# Mutating a minibinder against the ribosomal silencing factor RsfS

The target was the ribosomal silencing factor RsfS from a Schekmanbacteria bacterium, and the starting design was a helical minibinder of 63 residues.

Target sequence: MRRKYIYKEGNFLGKEPVKKIKKKRSESLTSKQIVLKAAEFALEKKALDPVLYDVRKITSIADYFFICHGSSDKNVKSIAENIVEEFKKRGIYAISVDGFLLCQWIVIDYGDVVIHIFQKETRDYYNLEGIWGDAKTLKIPA

Starting design: QKKKDIIAEAEEVVRRKYGYESEESKKVEAVKNDIEKVIKVLEEIAEKYESKMLRFLVLLLEQ

The two are predicted to dock like this:
Amino acid sequence: MRRKYIYKEGNFLGKEPVKKIKKKRSESLTSKQIVLKAAEFALEKKALDPVLYDVRKITSIADYFFICHGSSDKNVKSIAENIVEEFKKRGIYAISVDGFLLCQWIVIDYGDVVIHIFQKETRDYYNLEGIWGDAKTLKIPA
Amino acid sequence: QKKKDIIAEAEEVVRRKYGYESEESKKVEAVKNDIEKVIKVLEEIAEKYESKMLRFLVLLLEQ
Repeated sequence: MRRKYIYKEGNFLGKEPVKKIKKKRSESLTSKQIVLKAAEFALEKKALDPVLYDVRKITSIADYFFICHGSSDKNVKSIAENIVEEFKKRGIYAISVDGFLLCQWIVIDYGDVVIHIFQKETRDYYNLEGIWGDAKTLKIPA
Repeated sequence: QKKKDIIAEAEEVVRRKYGYESEESKKVEAVKNDIEKVIKVLEEIAEKYESKMLRFLVLLLEQ
């Protein structure tokens, strides 16, 4: 690492903190923080059997997947709506929200975090989780 | 039978997102009975539109 001295960051420009703080971190979260909050929001609406997968070393699709199921079509919708609404309050917007047939499987894309909310029967039938058998899981805080 | 269900879901996704009469929808309809061809078509659509939903359906078909 030779002599690549970045003029703006050196001792000459140690006063760049104003540029770096021009906008407070208003809801700018890491992908790990986003997926953990998504799990929290899902549990507020009684999400069942939630699992967080760390997929950074397995696929380029995202950093993390959150997967859960609801107890009914209504509950699946309620979980999805709460996640989207709570993130929206914090200035975080989904790239897409996609629902398959009558809320049996909803996919919410936050870029580096992808959220899957299933009905139980649909979760078991497609077994998306079987694809990620080698992924590490993250503990969901109580 | 599972793969047939996945293909039907993917076709519906393409129709809803990109239009019932779109070129994407027509391509899927034309090849939906050939799993190797439908995977290729869906991969192309998923890449073009950066659709993670279609990407997941393709992964299920590749199982």

The binder met the target with helices 1 and 4. Helix 1 lay against the target's Tyr125, Tyr126 and Leu101. Helix 4 set Phe56, Leu57 and Leu60 into a largely hydrophobic surface that included the target's Phe65, Trp105, Leu128 and Trp132. The binder's Lys17 and Lys52 formed salt bridges with the target's Asp98 and Asp109, respectively.

All structures and outcomes here were computed, not measured. Each step mutated the best design so far and was compared with it.

## Step 1: Ile6Leu and Glu9Met

In helix 1, Ile6 rested on the target's Tyr126 and Glu9 on its Leu101. The mutated binder was predicted to grip the target more tightly, and both mutations were kept. Leu6 stayed on Tyr126, while Met9 reached the target's Trp105 and Tyr126. A flexible, nonpolar methionine plausibly suited these rings better than a carboxylate, although Leu6 may have contributed too.

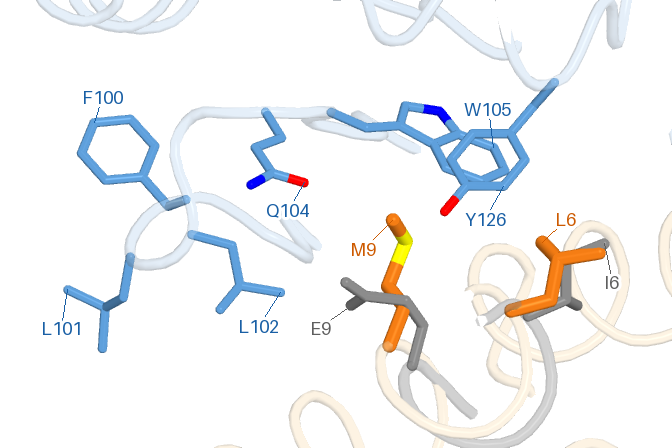
Glu9Met and Ile6Leu near the target's Trp105 and Tyr126, with old side chains gray, new ones orange and target residues blue. These views use one predicted model apiece and draw its polar contacts as dashes; only those that persist from model to model count as bonds in the text.

## Step 2: Leu6Ile, Met9Glu, Arg15Lys and Glu24Asp

Leu6 and Met9 shared the target's Tyr126, and Met9 also touched its Trp105; Arg15 and Glu24 had no consistent partner. Together, the mutations shifted predicted binding very unfavorably and were discarded. The variant could not be placed reliably on the target. Undoing step 1 probably mattered, but the two conservative changes could not be cleared of blame.

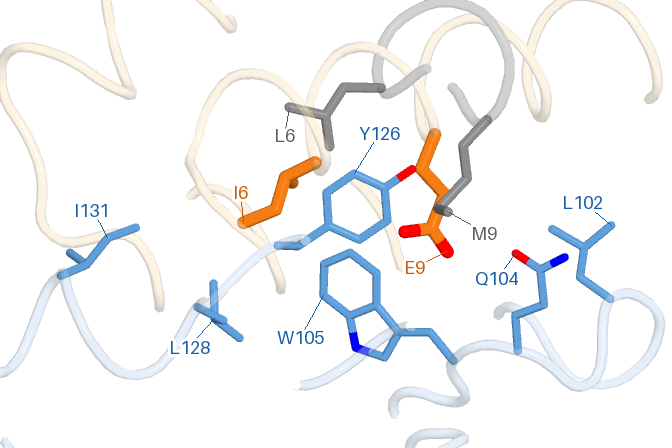
Met9Glu and Leu6Ile, laid onto the earlier design's pose near the target's Trp105 and Tyr126.

## Step 3: Asp5Phe and Phe56Tyr

Asp5 hydrogen-bonded to the target's Tyr125, and Phe56 sat in a pocket lined by its Ile61, Phe65, Trp105, His116, Leu128 and Trp132. Relative to the best design so far, the pair was predicted to strongly disfavor complex formation and was dropped. No dependable pose emerged. Phenylalanine cannot make the aspartate's hydrogen bond, and tyrosine adds a hydroxyl to a mostly nonpolar site; either could have been costly.

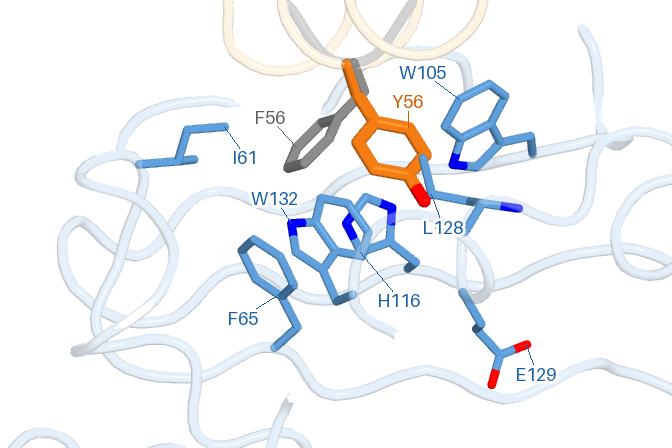
Phe56Tyr, laid onto the earlier design's pose among the target's Phe65, His116 and Trp132.

## Step 4: Glu12Gln, Lys52Met, Phe56Val and Leu59Val

Glu12 touched the target's Leu102, Phe56 filled the pocket, and Leu59 lay on the target's Trp132. Lys52 bonded to the target's Asp109 and to the backbone of its Ile61 and Gly111. This form was expected to grip far less tightly and was rejected. The pose moved, Met52 lost the lysine's polar bonds, and Val56 reached only the target's Trp105 and His116. Two likely anchors had been weakened at once.

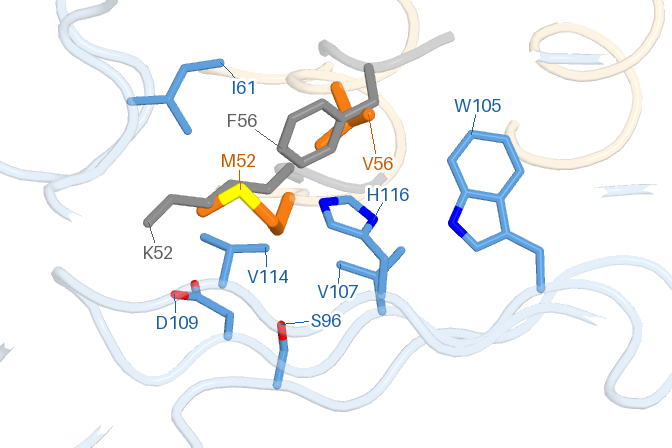
Lys52Met and Phe56Val beside the target's Ile61, Trp105, Asp109 and His116.

## Step 5: Leu60Ile

Leu60, near the end of helix 4, touched the target's Trp105, Tyr126, Leu128 and Ile131. Its isomer shifted modelled binding sharply for the worse, so leucine stayed. Ile60 no longer reached Tyr126 or Ile131. Isoleucine branches closer to the backbone, so shape, rather than hydrophobicity alone, appeared to matter.

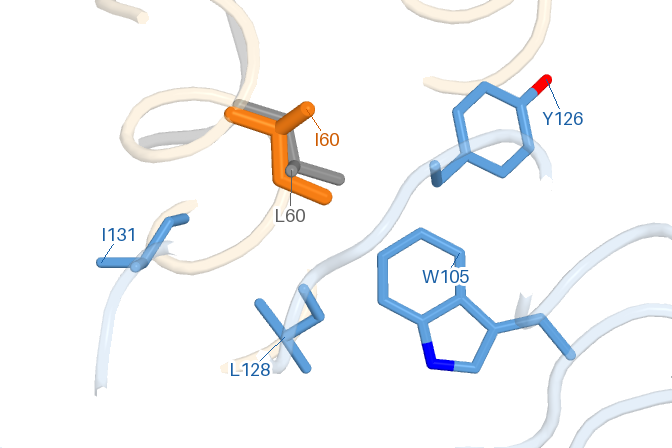
Leu60Ile among the target's Trp105, Tyr126, Leu128 and Ile131.

## Step 6: Lys2Arg

Lys2, at the start of helix 1, lay against the target's Tyr125 and hydrogen-bonded to its backbone. In the prediction, arginine seemed to disfavor complex formation, and it was not adopted. Arg2 kept the packing but not the hydrogen bond, and the binder's Glu12 and Arg16 lost contacts further along the helix. Arginine may have seated helix 1 less well in this particular design.

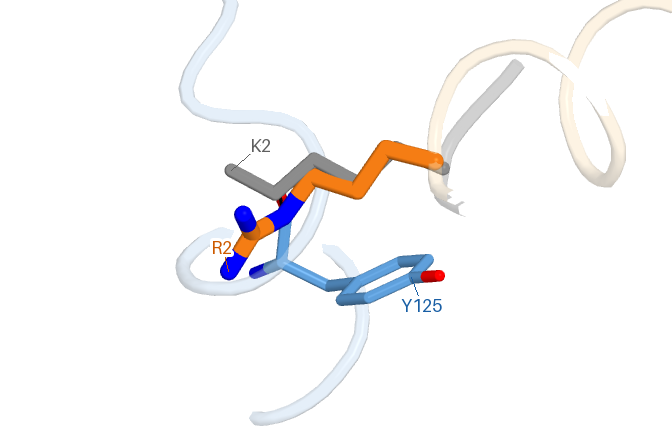
Lys2Arg beside the target's Tyr125.

## Step 7: Asp5Asn, Phe56Leu, Leu57Thr and Gln63Val

Asp5 bonded to the target's Tyr125, Phe56 occupied the pocket, and Leu57 and Gln63 touched the target's Trp105 and Ile131, respectively. The mutant was predicted to hold the target much less tightly and was set aside. Asn5 preserved the hydrogen bond and Val63 its contact, but Thr57 left Trp105, and Leu56 lost much of the pocket, including both tryptophans. Underfilling the pocket was a likely cause, though it was not isolated.

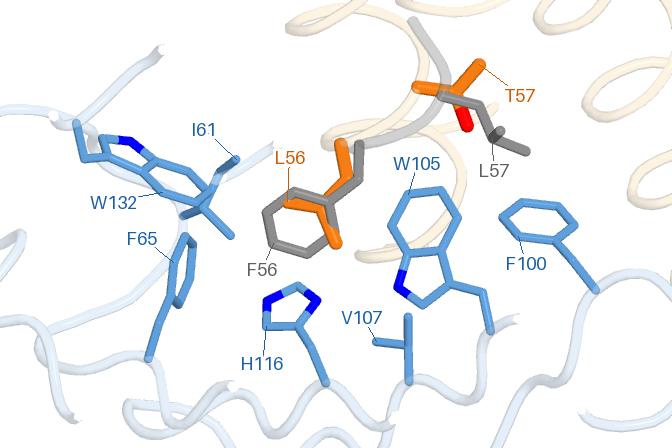
Phe56Leu and Leu57Thr near the target's Phe65, Phe100, Trp105 and Trp132.

## Step 8: Lys2Leu and Glu12Ile

Lys2 bonded to the backbone of the target's Tyr125, and Glu12 touched its Leu102. Placed in the best design so far, the two hydrophobic replacements shifted predicted binding unfavorably and were not retained. Leu2 reached both of the target's tyrosines, Tyr125 and Tyr126, but its side chain could not hydrogen-bond; Ile12 only grazed the target's Leu101. Extra nonpolar surface apparently did not repay the lost contacts.

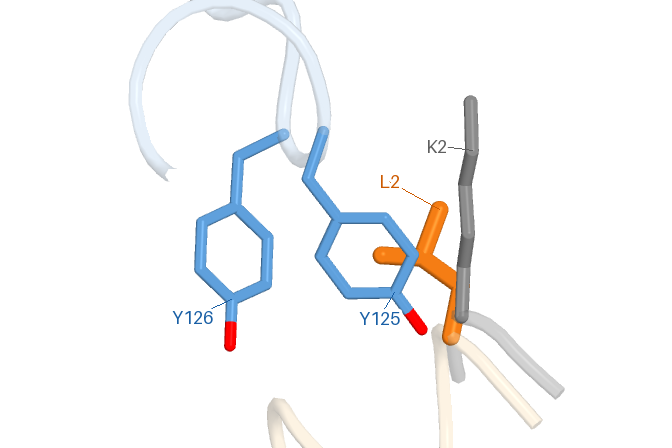
Lys2Leu against the target's Tyr125 and Tyr126.

## Step 9: Lys52Pro and Arg55Leu

Lys52 made its salt bridge and hydrogen bonds around the target's Asp109, whereas Arg55 merely brushed its Ser60 and Ile61. The pair was computed to disfavor complex formation heavily and was abandoned. The binder's position became uncertain. Proline was the likelier culprit, since it removes the charged amine and can distort a helix.

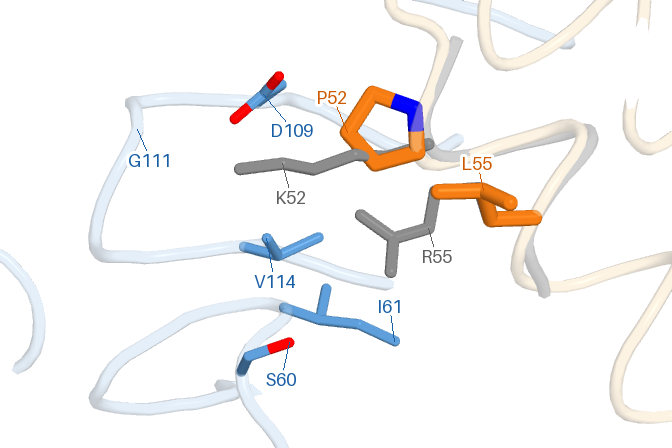
Lys52Pro and Arg55Leu, laid onto the earlier design's pose near the target's Ile61, Asp109 and Gly111.

## Step 10: Lys2Arg, Arg16Asp, Met53Phe and Arg55Thr

Lys2 bonded to the target's Tyr125, Arg16 touched its Leu101 and Leu102, and Met53 lay across its Asp98, Trp105 and Val107; Arg55 made little contact. This form was predicted to grip more tightly, and all the mutations were carried forward.

Arg2 now held the backbone hydrogen bond and reached the target's Tyr126, while Asp16 stayed on Leu101. Phe53 covered the methionine's site with a rigid ring, and Thr55 met the target's Tyr5. No single mutation could take the credit. Lys2Arg had been unfavorable alone, so it either depended on its companions or was outweighed by them.

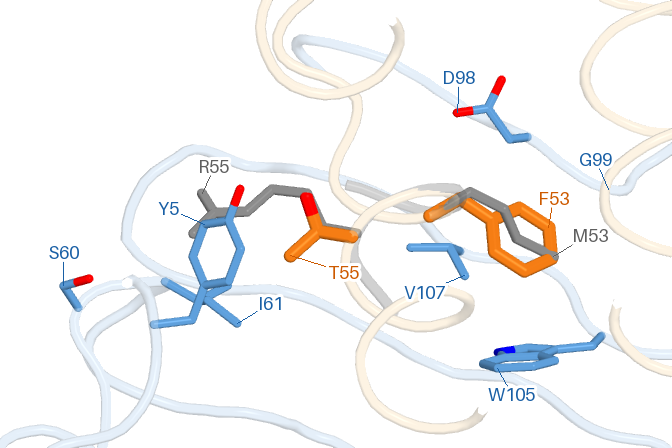
Met53Phe and Arg55Thr near the target's Tyr5, Asp98, Trp105 and Val107.

## Step 11: Met9Leu and Phe53Leu

Met9 and Phe53 both touched the target's Trp105, and Phe53 also covered its Val107. The two leucines shifted computed binding very unfavorably and were discarded. Leu9 kept the methionine's partners, but Leu53 lost Trp105 and Val107. Both methionine and phenylalanine had reached these from position 53, suggesting that leucine lacked the reach or shape.

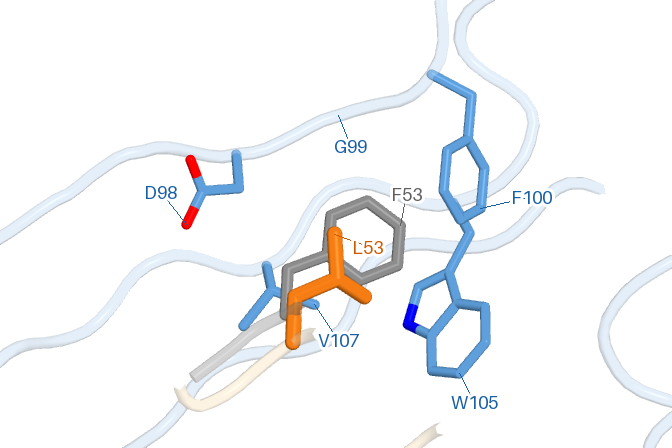
Phe53Leu near the target's Asp98, Phe100, Trp105 and Val107.

## Step 12: Phe56Tyr and Leu59Arg

Phe56 filled the pocket, and Leu59 lay against the target's Arg2, Tyr5 and Trp132. The pair seemed, by prediction, to strongly disfavor complex formation and was rejected. Tyr56 kept most pocket contacts but lost the target's Leu128, and Arg59 only skimmed the surface. Added polarity probably suited this patch poorly, although tyrosine was again not tested alone.

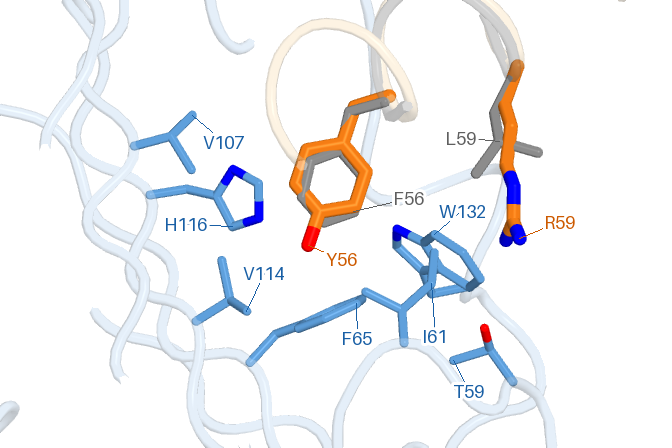
Phe56Tyr and Leu59Arg near the target's Ile61, Phe65, His116 and Trp132.

## Step 13: Leu57Ala

Leu57, in helix 4, rested on the target's Trp105. The alanine form was predicted to grip more tightly and became the best design so far. Ala57 hardly touched the tryptophan, but the binder's Leu6 gained a backbone hydrogen bond to the target's Tyr126, and Met9 reached its Gln104. A small, helix-favoring residue may have let its neighbors settle better. Threonine had also been smaller than leucine, but it favors helices less and came with other mutations.

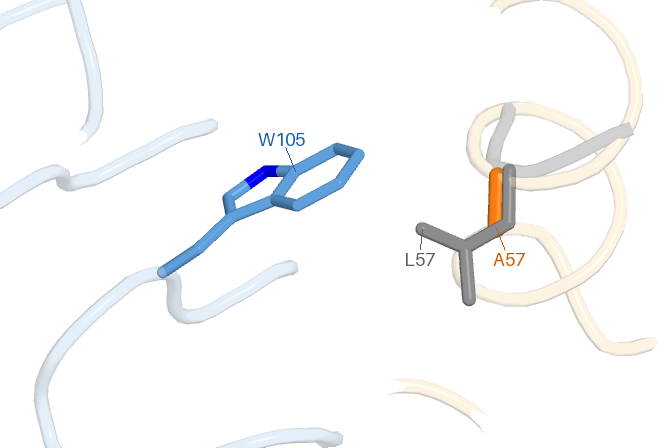
Leu57Ala beside the target's Trp105.

## Step 14: Glu50Gly and Ser51Asn

In the loop before helix 4, Glu50 and Ser51 lightly brushed the target's Asp109 and Asp98, respectively. The mutations shifted predicted binding favorably and were both kept. The new residues were just as peripheral, so their contacts did not explain the gain. Elsewhere, the binder's Lys17 gained a hydrogen bond to the target's Ser96. Removing a negative charge near the aspartates, or easing the turn with glycine, may have helped.

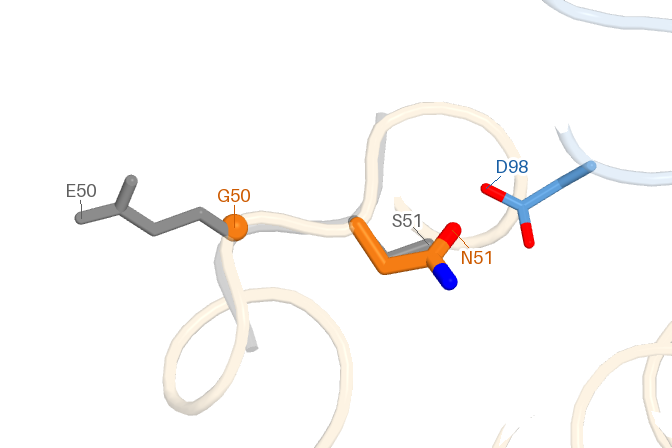
Glu50Gly and Ser51Asn near the target's Asp98.

## Step 15: Glu12Asn, Lys17Met, Glu47Asp and Leu60Ile

Glu12 touched the target's Leu101 and Leu102, and Leu60 reached from its Trp105 to its Ile131. Lys17 and Glu47, the latter in helix 3, formed salt bridges with the target's Asp98 and Lys4, respectively. The set was predicted to disfavor complex formation and was dropped. Both bridges vanished, Asn12 barely made contact, and Ile60 again missed Ile131. Any of these losses could have contributed.

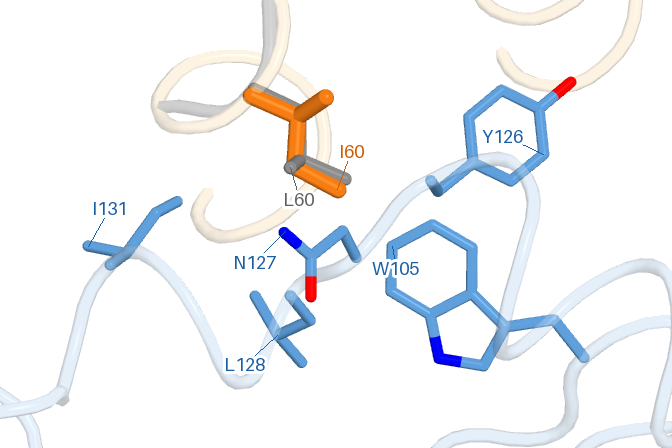
Leu60Ile near the target's Trp105, Tyr126, Leu128 and Ile131.

## Step 16: Asp16Gly and Lys52Arg

Asp16 touched the target's Leu101, and Lys52 supplemented its polar bonds by packing against the target's Ile61 and Val114. This form was expected to grip less tightly and was not adopted. Arg52 preserved the polar bonds but lost that packing, and Gly16 had no steady contact. Lysine's slimmer shape may have fitted better, or glycine may have loosened helix 1.

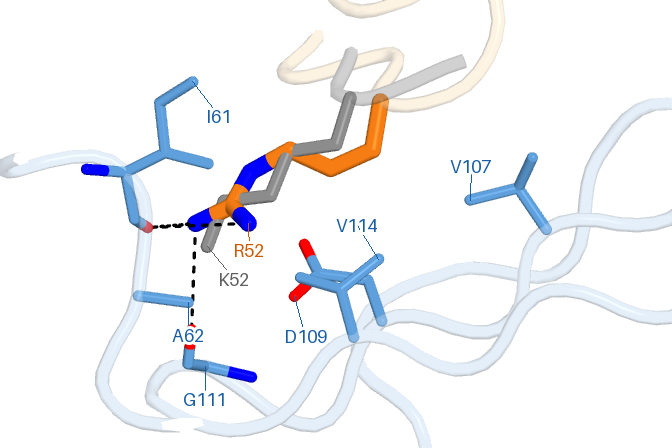
Lys52Arg among the target's Ile61, Asp109, Gly111 and Val114.

## Step 17: Leu60Asp and Gln63His

Leu60 lay on the target's Trp105, Tyr126, Leu128 and Ile131, and the terminal Gln63 also touched Ile131. The mutations shifted modelled binding unfavorably and were set aside. His63 kept its contact, but Asp60 retained only Tyr126. A short, charged side chain presumably covered this hydrophobic patch poorly, although the contacts did not explain why the penalty was milder than in step 5.

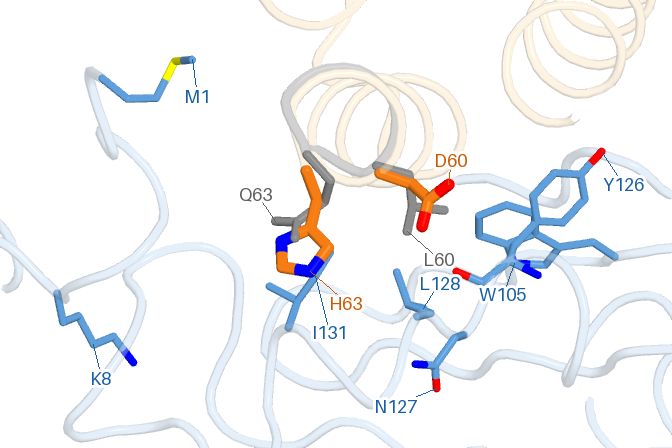
Leu60Asp and Gln63His near the target's Trp105, Tyr126, Leu128 and Ile131.

## Step 18: Asp5Glu and Leu6Arg

Asp5 packed against and hydrogen-bonded to the target's Tyr125, while Leu6 lay on its Tyr126. The pair was predicted to strongly disfavor complex formation and was rejected. Glu5 kept the bond but not the packing, and Arg6 touched Tyr126 without the backbone hydrogen bond. The longer, charged side chains may have disturbed the seating of helix 1.

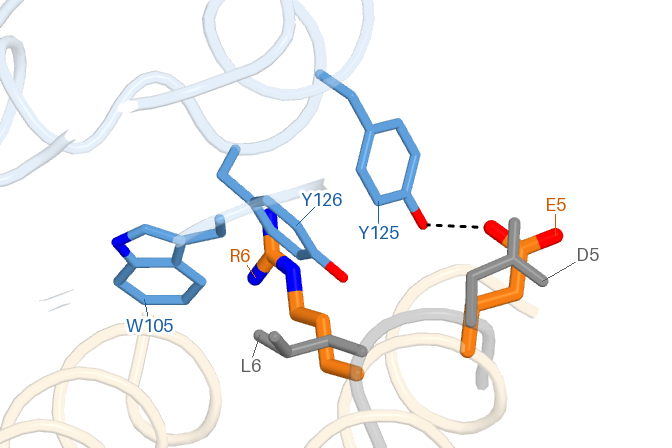
Asp5Glu and Leu6Arg beside the target's Trp105, Tyr125 and Tyr126.

## The final design

The best design overall came from step 14 and combined the mutations of steps 1, 10, 13 and 14. It was predicted to bind far better than the starting design, with a confidently modelled interface.

Final sequence: QRKKDLIAMAEEVVRDKYGYESEESKKVEAVKNDIEKVIKVLEEIAEKYGNKFLTFAVLLLEQ

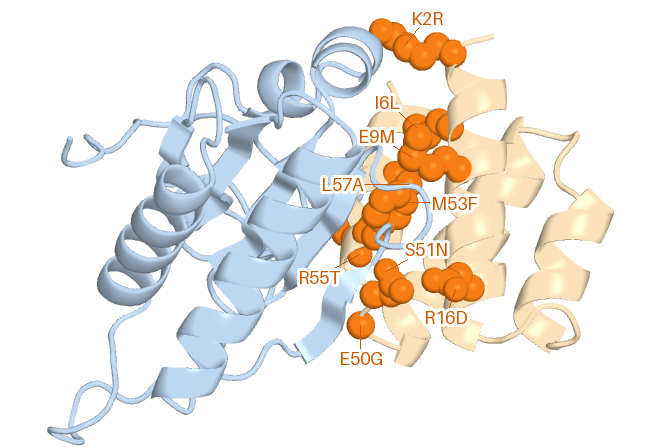
The final complex, with the target pale blue, the binder pale orange and side chains that differ from the start as orange spheres.

## What this target wants from a binder

The predictions favored a closely fitted hydrophobic center on the binder: phenylalanine at 56 in the pocket around the target's Phe65 and Trp132, leucine at 59 and 60, and phenylalanine at 53 over the target's Trp105 and Val107. At binder position 57, a small alanine was preferred to leucine. On helix 1, the favored designs placed Leu6 and Met9 against the target's Tyr126.

Around this center, the predictions favored specific polar partners. The binder's Lys52, Lys17 and Glu47 paired with the target's Asp109, Asp98 and Lys4, respectively, while its Asp5 and a basic residue at position 2 hydrogen-bonded to the target's Tyr125.

The predictions argued against smaller or more polar residues at binder position 56, isoleucine at 60, leucine at 53, replacing Lys52, and charges at 6, 59 or 60. Only Leu60Ile, Lys2Arg and Leu57Ala were tested alone, so the other preferences are inferences from combined mutations.